# Shaping a minibinder for a bacterial nucleotidyltransferase domain

A tryptophan sits in a loop of this target, a bacterial nucleotidyltransferase domain-containing protein. The site it belongs to also includes several aspartates and a helical stretch that mixes greasy and basic side chains. The structures here are all predictions, and their computed interface scores, not measurements, decide each outcome.

Target sequence: MYSGVRFREHGNDKGNPLMAQRNENVIKIVRQFLDEIQKSYKIELAFLYGSYAKGASNEWSDIDIAIVSPDFSDDLLKERLILTKLAIPIDDRIEPKPFNKESFNPNDPLVYEITQNGLPLI

Starting binder, 70 residues: NDIKKLLDEIRKIRRARNALRAIRDYAEEKLASKDVKKEDKEKYEEIIEMAEEMMAELQKMLDMLLAMAN

Predicted structure:
Amino acid sequence: MYSGVRFREHGNDKGNPLMAQRNENVIKIVRQFLDEIQKSYKIELAFLYGSYAKGASNEWSDIDIAIVSPDFSDDLLKERLILTKLAIPIDDRIEPKPFNKESFNPNDPLVYEITQNGLPLI
Amino acid sequence: NDIKKLLDEIRKIRRARNALRAIRDYAEEKLASKDVKKEDKEKYEEIIEMAEEMMAELQKMLDMLLAMAN
Repeated sequence: MYSGVRFREHGNDKGNPLMAQRNENVIKIVRQFLDEIQKSYKIELAFLYGSYAKGASNEWSDIDIAIVSPDFSDDLLKERLILTKLAIPIDDRIEPKPFNKESFNPNDPLVYEITQNGLPLI
Repeated sequence: NDIKKLLDEIRKIRRARNALRAIRDYAEEKLASKDVKKEDKEKYEEIIEMAEEMMAELQKMLDMLLAMAN
């Protein structure tokens, strides 16, 4: 699998101490968010994806988080709104994307991207 | 300093409002689609209403912060 382990973005951010510190801070923020979600939902899988997973982020970049739970209803846009409300007091950069078992389907190009290039969190 | 903190709060509130607006706009787009199912219309209307209520609360906070910045 050639997943997101291959970073060809600008700069050598994995070896940069400032980038390493920023990534550690983002992971702490994401775990705080996942802990909040877990109070109400079982999380089967979670991924950091997008610019932070690719190493192409800056300090204003969205923190894209995919959350897979059997407890999310099929009204996924409403679930996203609820998750966005939960994210606001934690970090304004968080962009949650909820999935249930049926919607976390590799035929969806976004799901394919997440599973290939995302950073597993759970 | 107090000014930087105030500007940071304004930025955070605007970003949160923009995230809610994106969800509202997506629901509006789906509601307006010719292919929208009758059973989904009420779901999109509810999402729009919820997002607008949350945005209105953030707008009140933003208006107060902007007044303080002037």

At the outset, the binder's first helix runs from the target's loops, where R11 pairs with D92 and R15 with D62, to the target's helical stretch, where I23 meets L77, R80 and L81. The binder's second helix lies along target L77, K78, L81 and K85. Each trial makes one change to the running best, which is initially this design.

## 1. What does K to R at position 30 do?

The variant scores about level with the running best. Neither side chain, on the binder's first helix, keeps hold of the target, and the change preserves the positive charge, so there is probably little to gain or lose. K30 stays.

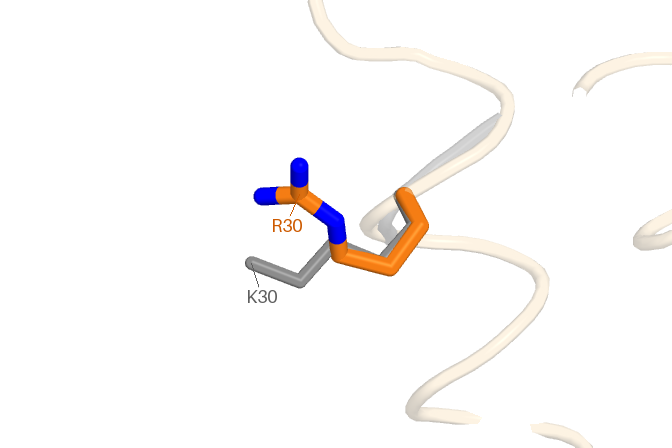
K to R at position 30, with no target residue near enough to draw; close-ups show the old side chain in gray, the new one in orange and target residues in blue. Each close-up shows one of several predicted models, with close polar atoms joined by dashes; some don't hold up in repeat predictions, and the text doesn't count them.

## 2. How does E to N at position 46 fare?

The design becomes far less likely to bind, by the model. E46, on the binder's second helix, forms a salt bridge with target K78, whereas the asparagine variant cannot be placed reliably on the target. A neutral amide cannot replace that charge pairing, which may be why the change fails to carry forward.

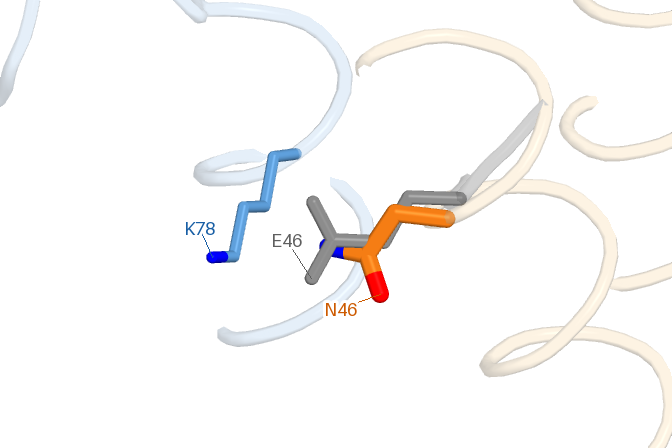
E to N at position 46, shown with target K78.

## 3. What follows from K to N at position 43?

The modelled interaction gets much weaker, so the lysine remains. K43 on the second helix only grazes target D75, yet with asparagine the model finds no convincing arrangement. So light a contact hardly explains the drop, though attraction between opposite charges can matter without close packing.

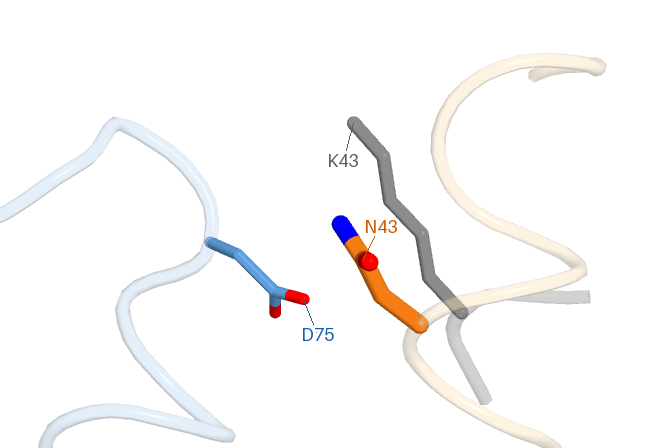
K to N at position 43, superimposed beside target D75.

## 4. What comes of R to K at position 15?

This variant scores below the running best and is set aside. R15 on the first helix forms a salt bridge with target D62, hydrogen bonds to the backbone of W60, and rests against D92 and R93. Lysine keeps only the D62 bridge, and the binder sits differently. Charge alone seems insufficient: arginine's broad guanidinium group can engage several partners at once.

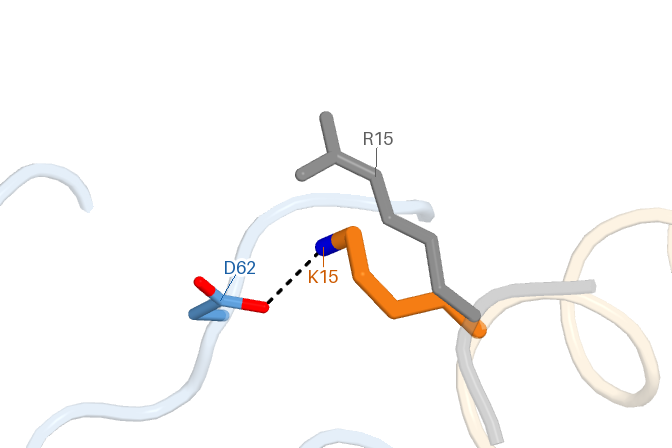
R to K at position 15, superimposed beside target D62.

## 5. Where does L to M at position 20 lead?

By the model, binding becomes much less likely, and the change is dropped. L20 on the first helix brushes target L81, T84 and I88; with methionine, the predicted placement is unreliable. Methionine is also hydrophobic, but its flexible chain may give this patch too little firm shape.

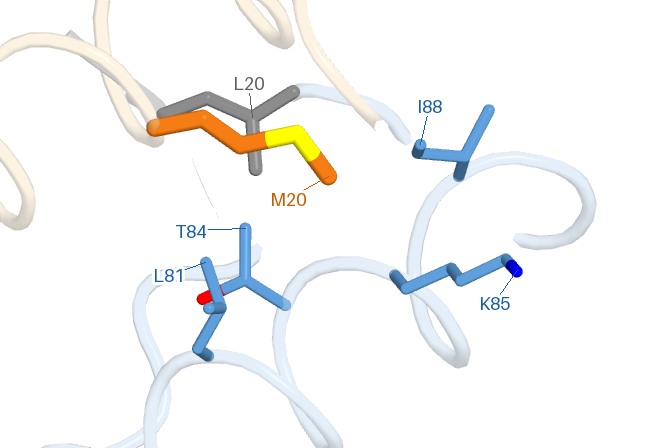
L to M at position 20, with target L81, T84, K85 and I88.

## 6. What happens with R to N at position 15?

The modelled interaction weakens, and R15 is retained. Asparagine touches and hydrogen bonds to target D92, but gives up arginine's links to W60, D62 and R93. It is probably too short to span these loops, and it has no charge to offer the aspartates.

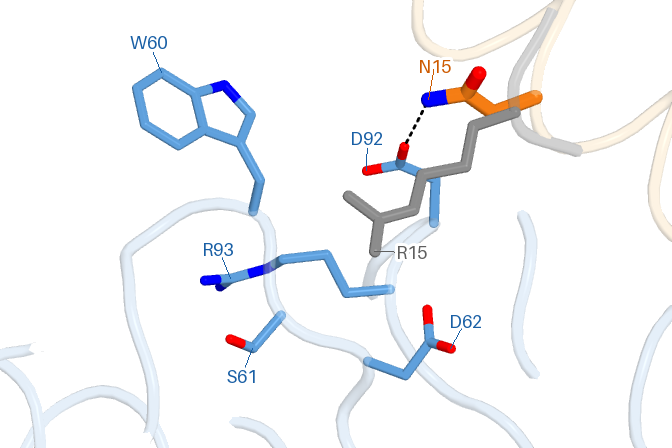
R to N at position 15, among target W60, D62, D92 and R93.

## 7. How does M to L at position 54 turn out?

It scores far below the running best, which stands. M54 on the second helix lies against target L81 and K85, while the leucine variant has no dependable docking. Leucine's forked end might fit poorly here, but the contacts do not establish a cause.

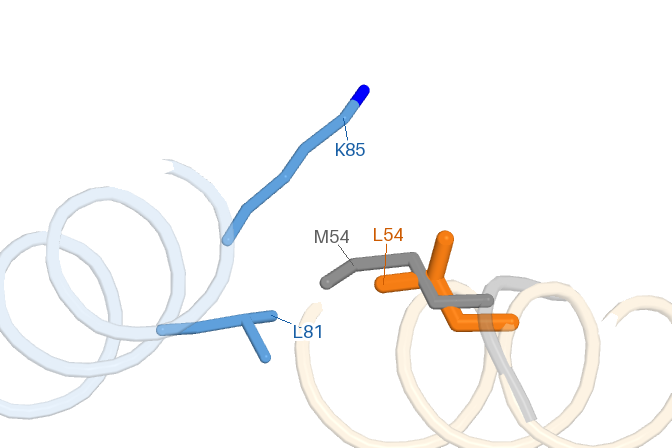
M to L at position 54, superimposed near target L81 and K85.

## 8. What does L to F at position 20 do?

The modelled interaction gets much stronger, and this variant becomes the running best. Where leucine only skimmed the surface, phenylalanine settles against target L81, T84, K85 and I88. A broad, rigid ring plausibly covers this largely nonpolar patch as neither leucine nor methionine could. The gain comes even though binder A51 and M54 lose their packing against L81.

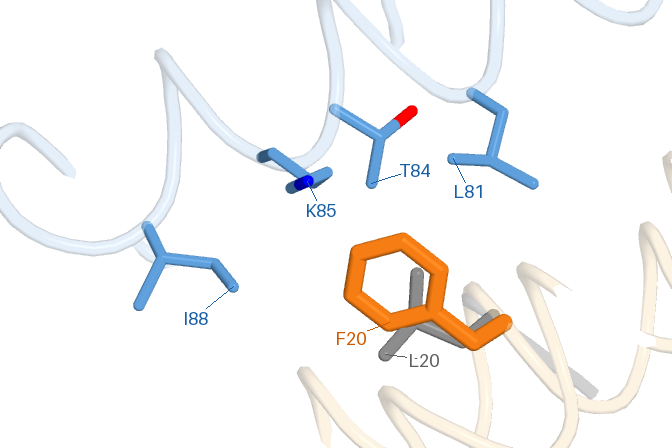
L to F at position 20, with target L81, T84, K85 and I88.

## 9. What comes of I to F at position 23?

The design is more likely to bind, by the model, so F23 joins F20 in the running best. One turn further along the first helix, the ring keeps isoleucine's contacts with target L77, R80 and L81 and adds T84, probably extending the buried surface.

Other contacts shift too. Binder K43, E46 and I47 gain packing against target D75, K78 and L81, respectively. Meanwhile R11 loses its contact with W60, and R15 loses both R93 and its hydrogen bond to the W60 backbone.

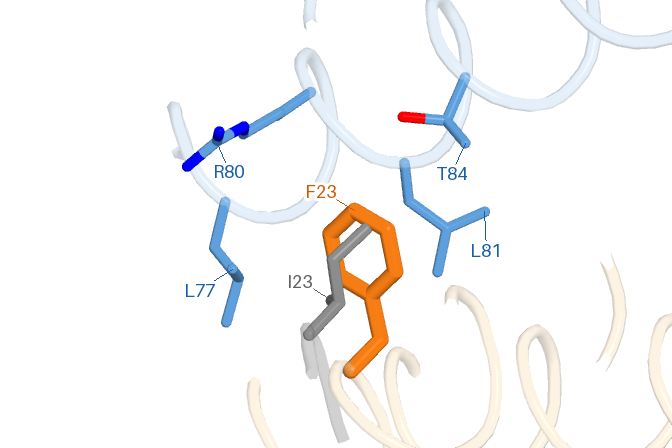
I to F at position 23, with target L77, R80, L81 and T84.

## 10. How does K to R at position 30 fare in this background?

The modelled interaction is essentially unchanged, and K30 stays. Even with the new rings in place, neither lysine nor arginine makes a lasting contact with the target. This position appears to lie outside the interface.

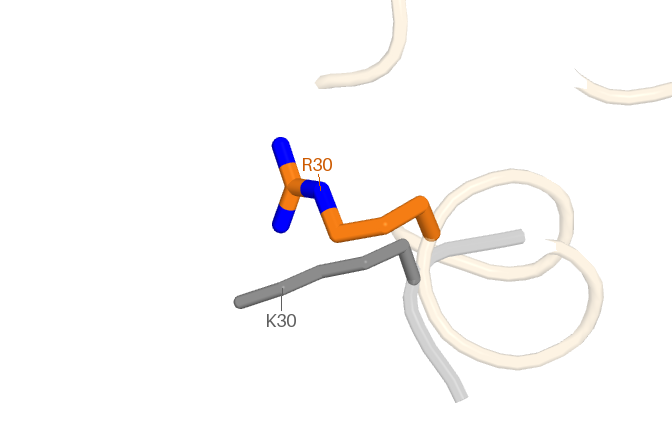
K to R at position 30, with no target residue close enough to show.

## 11. What follows from K to Q at position 43?

The variant scores well below the running best, a large loss, and is discarded. Binder K43 now rests against target D75, and with glutamine the model cannot settle on a complex. Glutamine is longer than the asparagine tried earlier but equally neutral, which suggests that positive charge matters beside this aspartate.

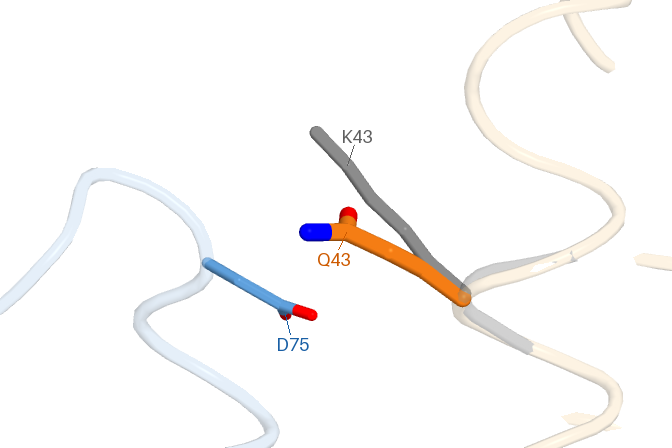
K to Q at position 43, superimposed beside target D75.

## 12. Where does A to L at position 51 lead?

Binding is far less likely, by the model, so alanine remains. A51 on the second helix just reaches target L81. Leucine makes no persistent contact, and the binder adopts another orientation. The extra bulk may crowd the binder's own helices or their fit around L81.

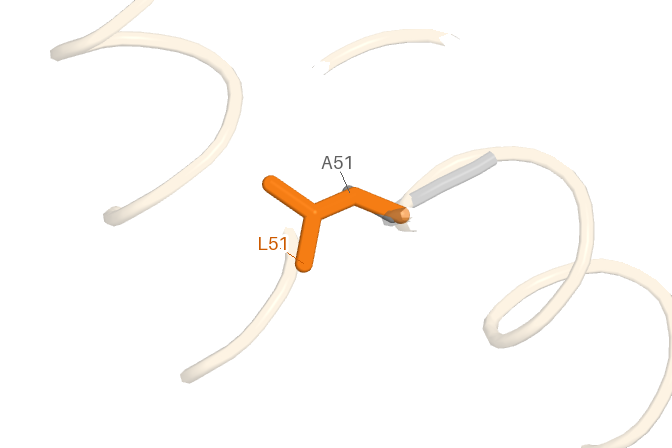
A to L at position 51, superimposed, with no target residue near enough to draw.

## 13. What happens with R to K at position 11?

The two designs score about the same, and R11 is kept. Arginine on the first helix forms a salt bridge with target D92, whereas lysine merely brushes W60. That bridge seems dispensable, perhaps because binder R15 also pairs with D92 in the running best.

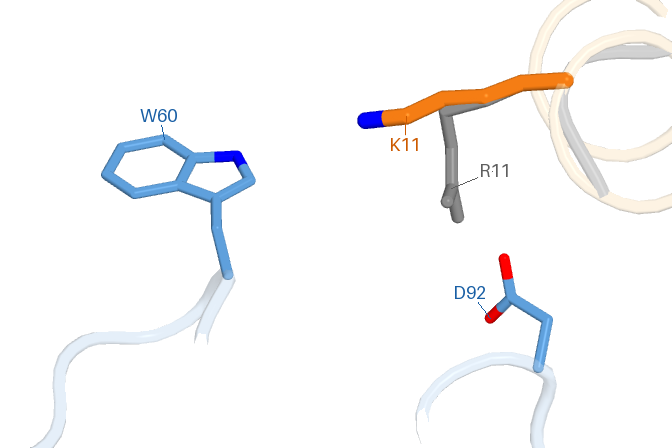
R to K at position 11, with target W60 and D92.

## 14. How does R to W at position 15 turn out?

The modelled interaction gets weaker, and the change is not adopted. Tryptophan keeps arginine's contact with target D92 and its hydrogen bond to that residue's backbone, and it also reaches I88. However, the salt bridges to D62 and D92 are gone. Taken with lysine and asparagine, this suggests that the acidic loops favor charge and broad hydrogen bonding together.

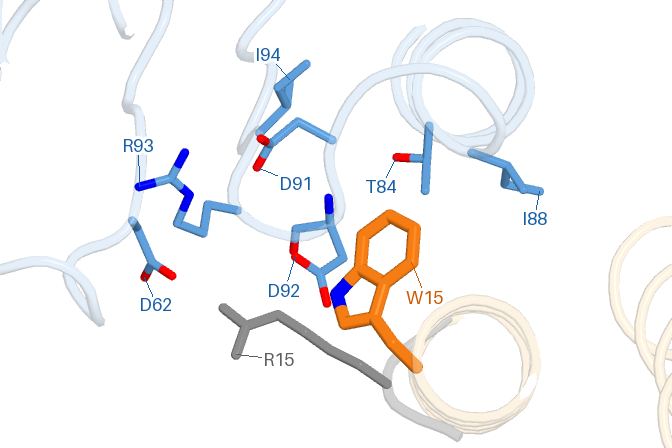
R to W at position 15, with target residues including D62, I88, D92 and R93.

## 15. What does A to F at position 16 do?

This variant scores above the running best and takes its place. Alanine on the first helix touches only target I88, while phenylalanine spreads across T84, A87, I88, D91 and D92. The ring probably fills spare room where the target's helix gives way to a loop. It lines up with binder F20 and F23, and leaves the neighboring R15 available to the aspartates.

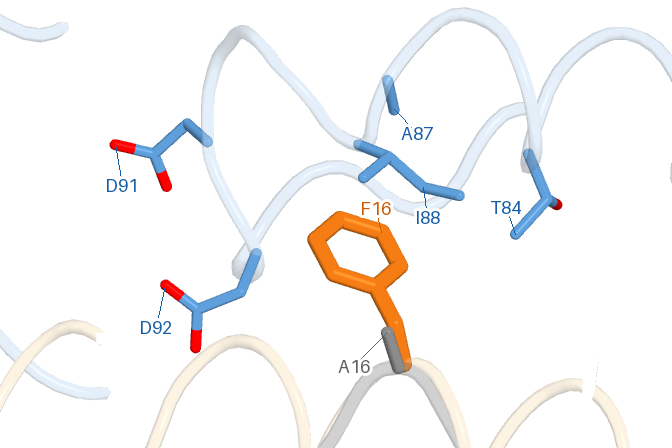
A to F at position 16, with target T84, A87, I88, D91 and D92.

## 16. What comes of M to I at position 54?

By the model, the design is about as likely to bind as before, so M54 stays. Both side chains lie against target K85, presumably along its nonpolar stem. Leucine's earlier result therefore cannot be blamed on branching in general. The exact shape may matter, or the background, since leucine was tried before the phenylalanines arrived.

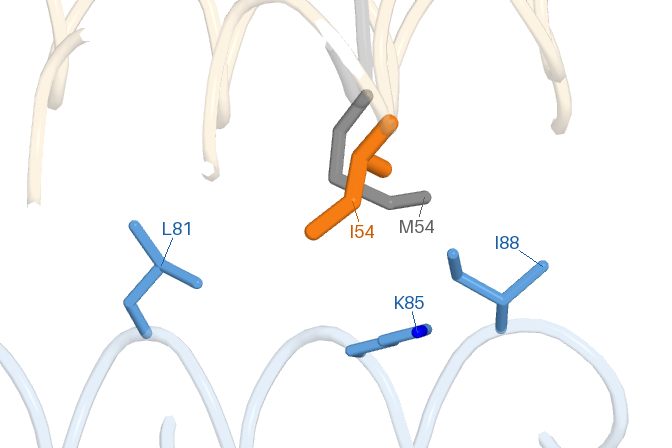
M to I at position 54, with target L81, K85 and I88.

## 17. How does L to A at position 58 fare?

The modelled interaction weakens sharply, and L58 is retained. This second-helix leucine makes only glancing contact with target I88, yet the alanine variant has no trustworthy placement. The contact alone does not explain the loss; leucine may also brace the binder's own fold.

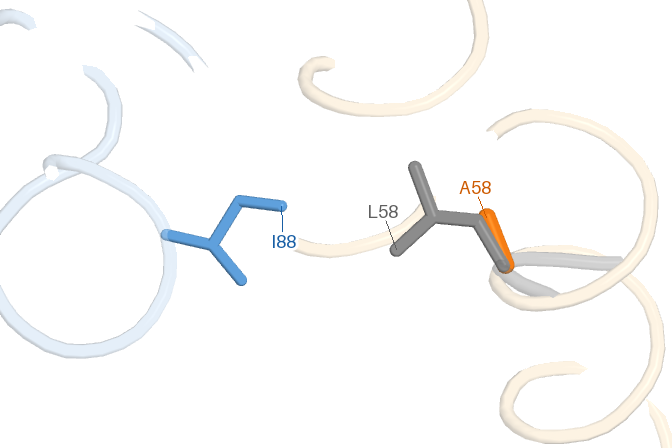
L to A at position 58, superimposed near target I88.

## 18. What follows from F to S at position 20?

The variant scores far below the running best and is left behind. Binder F20 covers target L81, T84, K85 and I88, but serine holds on to none of them, and the binder shifts position. A small polar side chain would leave this patch uncovered, consistent with its apparent preference for a large, rigid hydrophobic group.

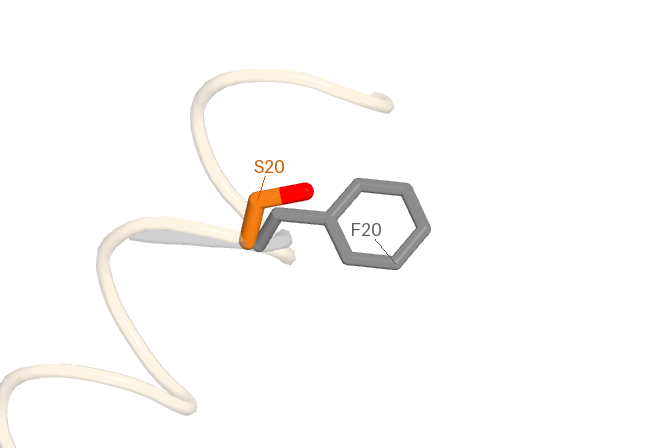
F to S at position 20, superimposed, with no target residue close enough to show.

## 19. What happens with E to F at position 46?

The design becomes much less likely to bind, by the model, and E46 stays. Glutamate leans against target K78 and forms a salt bridge with it, despite lying near the like-charged D75. Phenylalanine finds no stable contact, and the binder docks differently. As with asparagine, losing the charge pair probably outweighs any relief from repulsion.

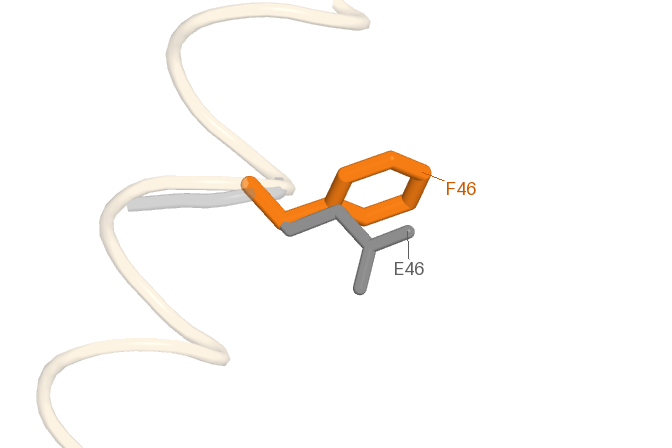
E to F at position 46, superimposed, with no target residue near enough to draw.

## What this target wants from a binder

The best design overall carries three changes: L to F at position 20, I to F at position 23 and A to F at position 16. It scores far above the start, and its interface is predicted with confidence.

Final binder: NDIKKLLDEIRKIRRFRNAFRAFRDYAEEKLASKDVKKEDKEKYEEIIEMAEEMMAELQKMLDMLLAMAN

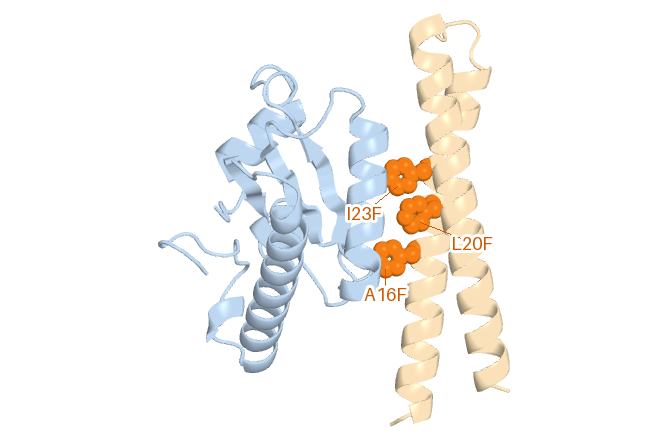
The final complex, with the target in pale blue, the binder in pale orange and the changed side chains as orange spheres.

The predictions favor a row of aromatic rings at binder positions 16, 20 and 23, covering the target from L77 through L81, T84 and I88 to the D92 loop. Position 20 brings the largest gain. Binder Y26, Y44, I47 and M50 add nonpolar contact around target L77, K78 and L81, though they were never varied.

Around that core, the predictions favor matched charges: arginine at binder position 15 for target D62 and D92, lysine at 43 beside D75, and glutamate at 46 for K78. They also favor keeping alanine at 51 and leucine at 58, light as their contacts are. Lysine and arginine serve about equally at 11 and 30, as do methionine and isoleucine at 54 with the rings in place.

By the model, the changes to avoid are replacing R15, neutralizing 43 or 46, putting methionine or serine at 20, enlarging 51 and trimming 58, with leucine at 54 also suspect. Rings help along the target's nonpolar helical face, but not in place of the charges at 15 and 46.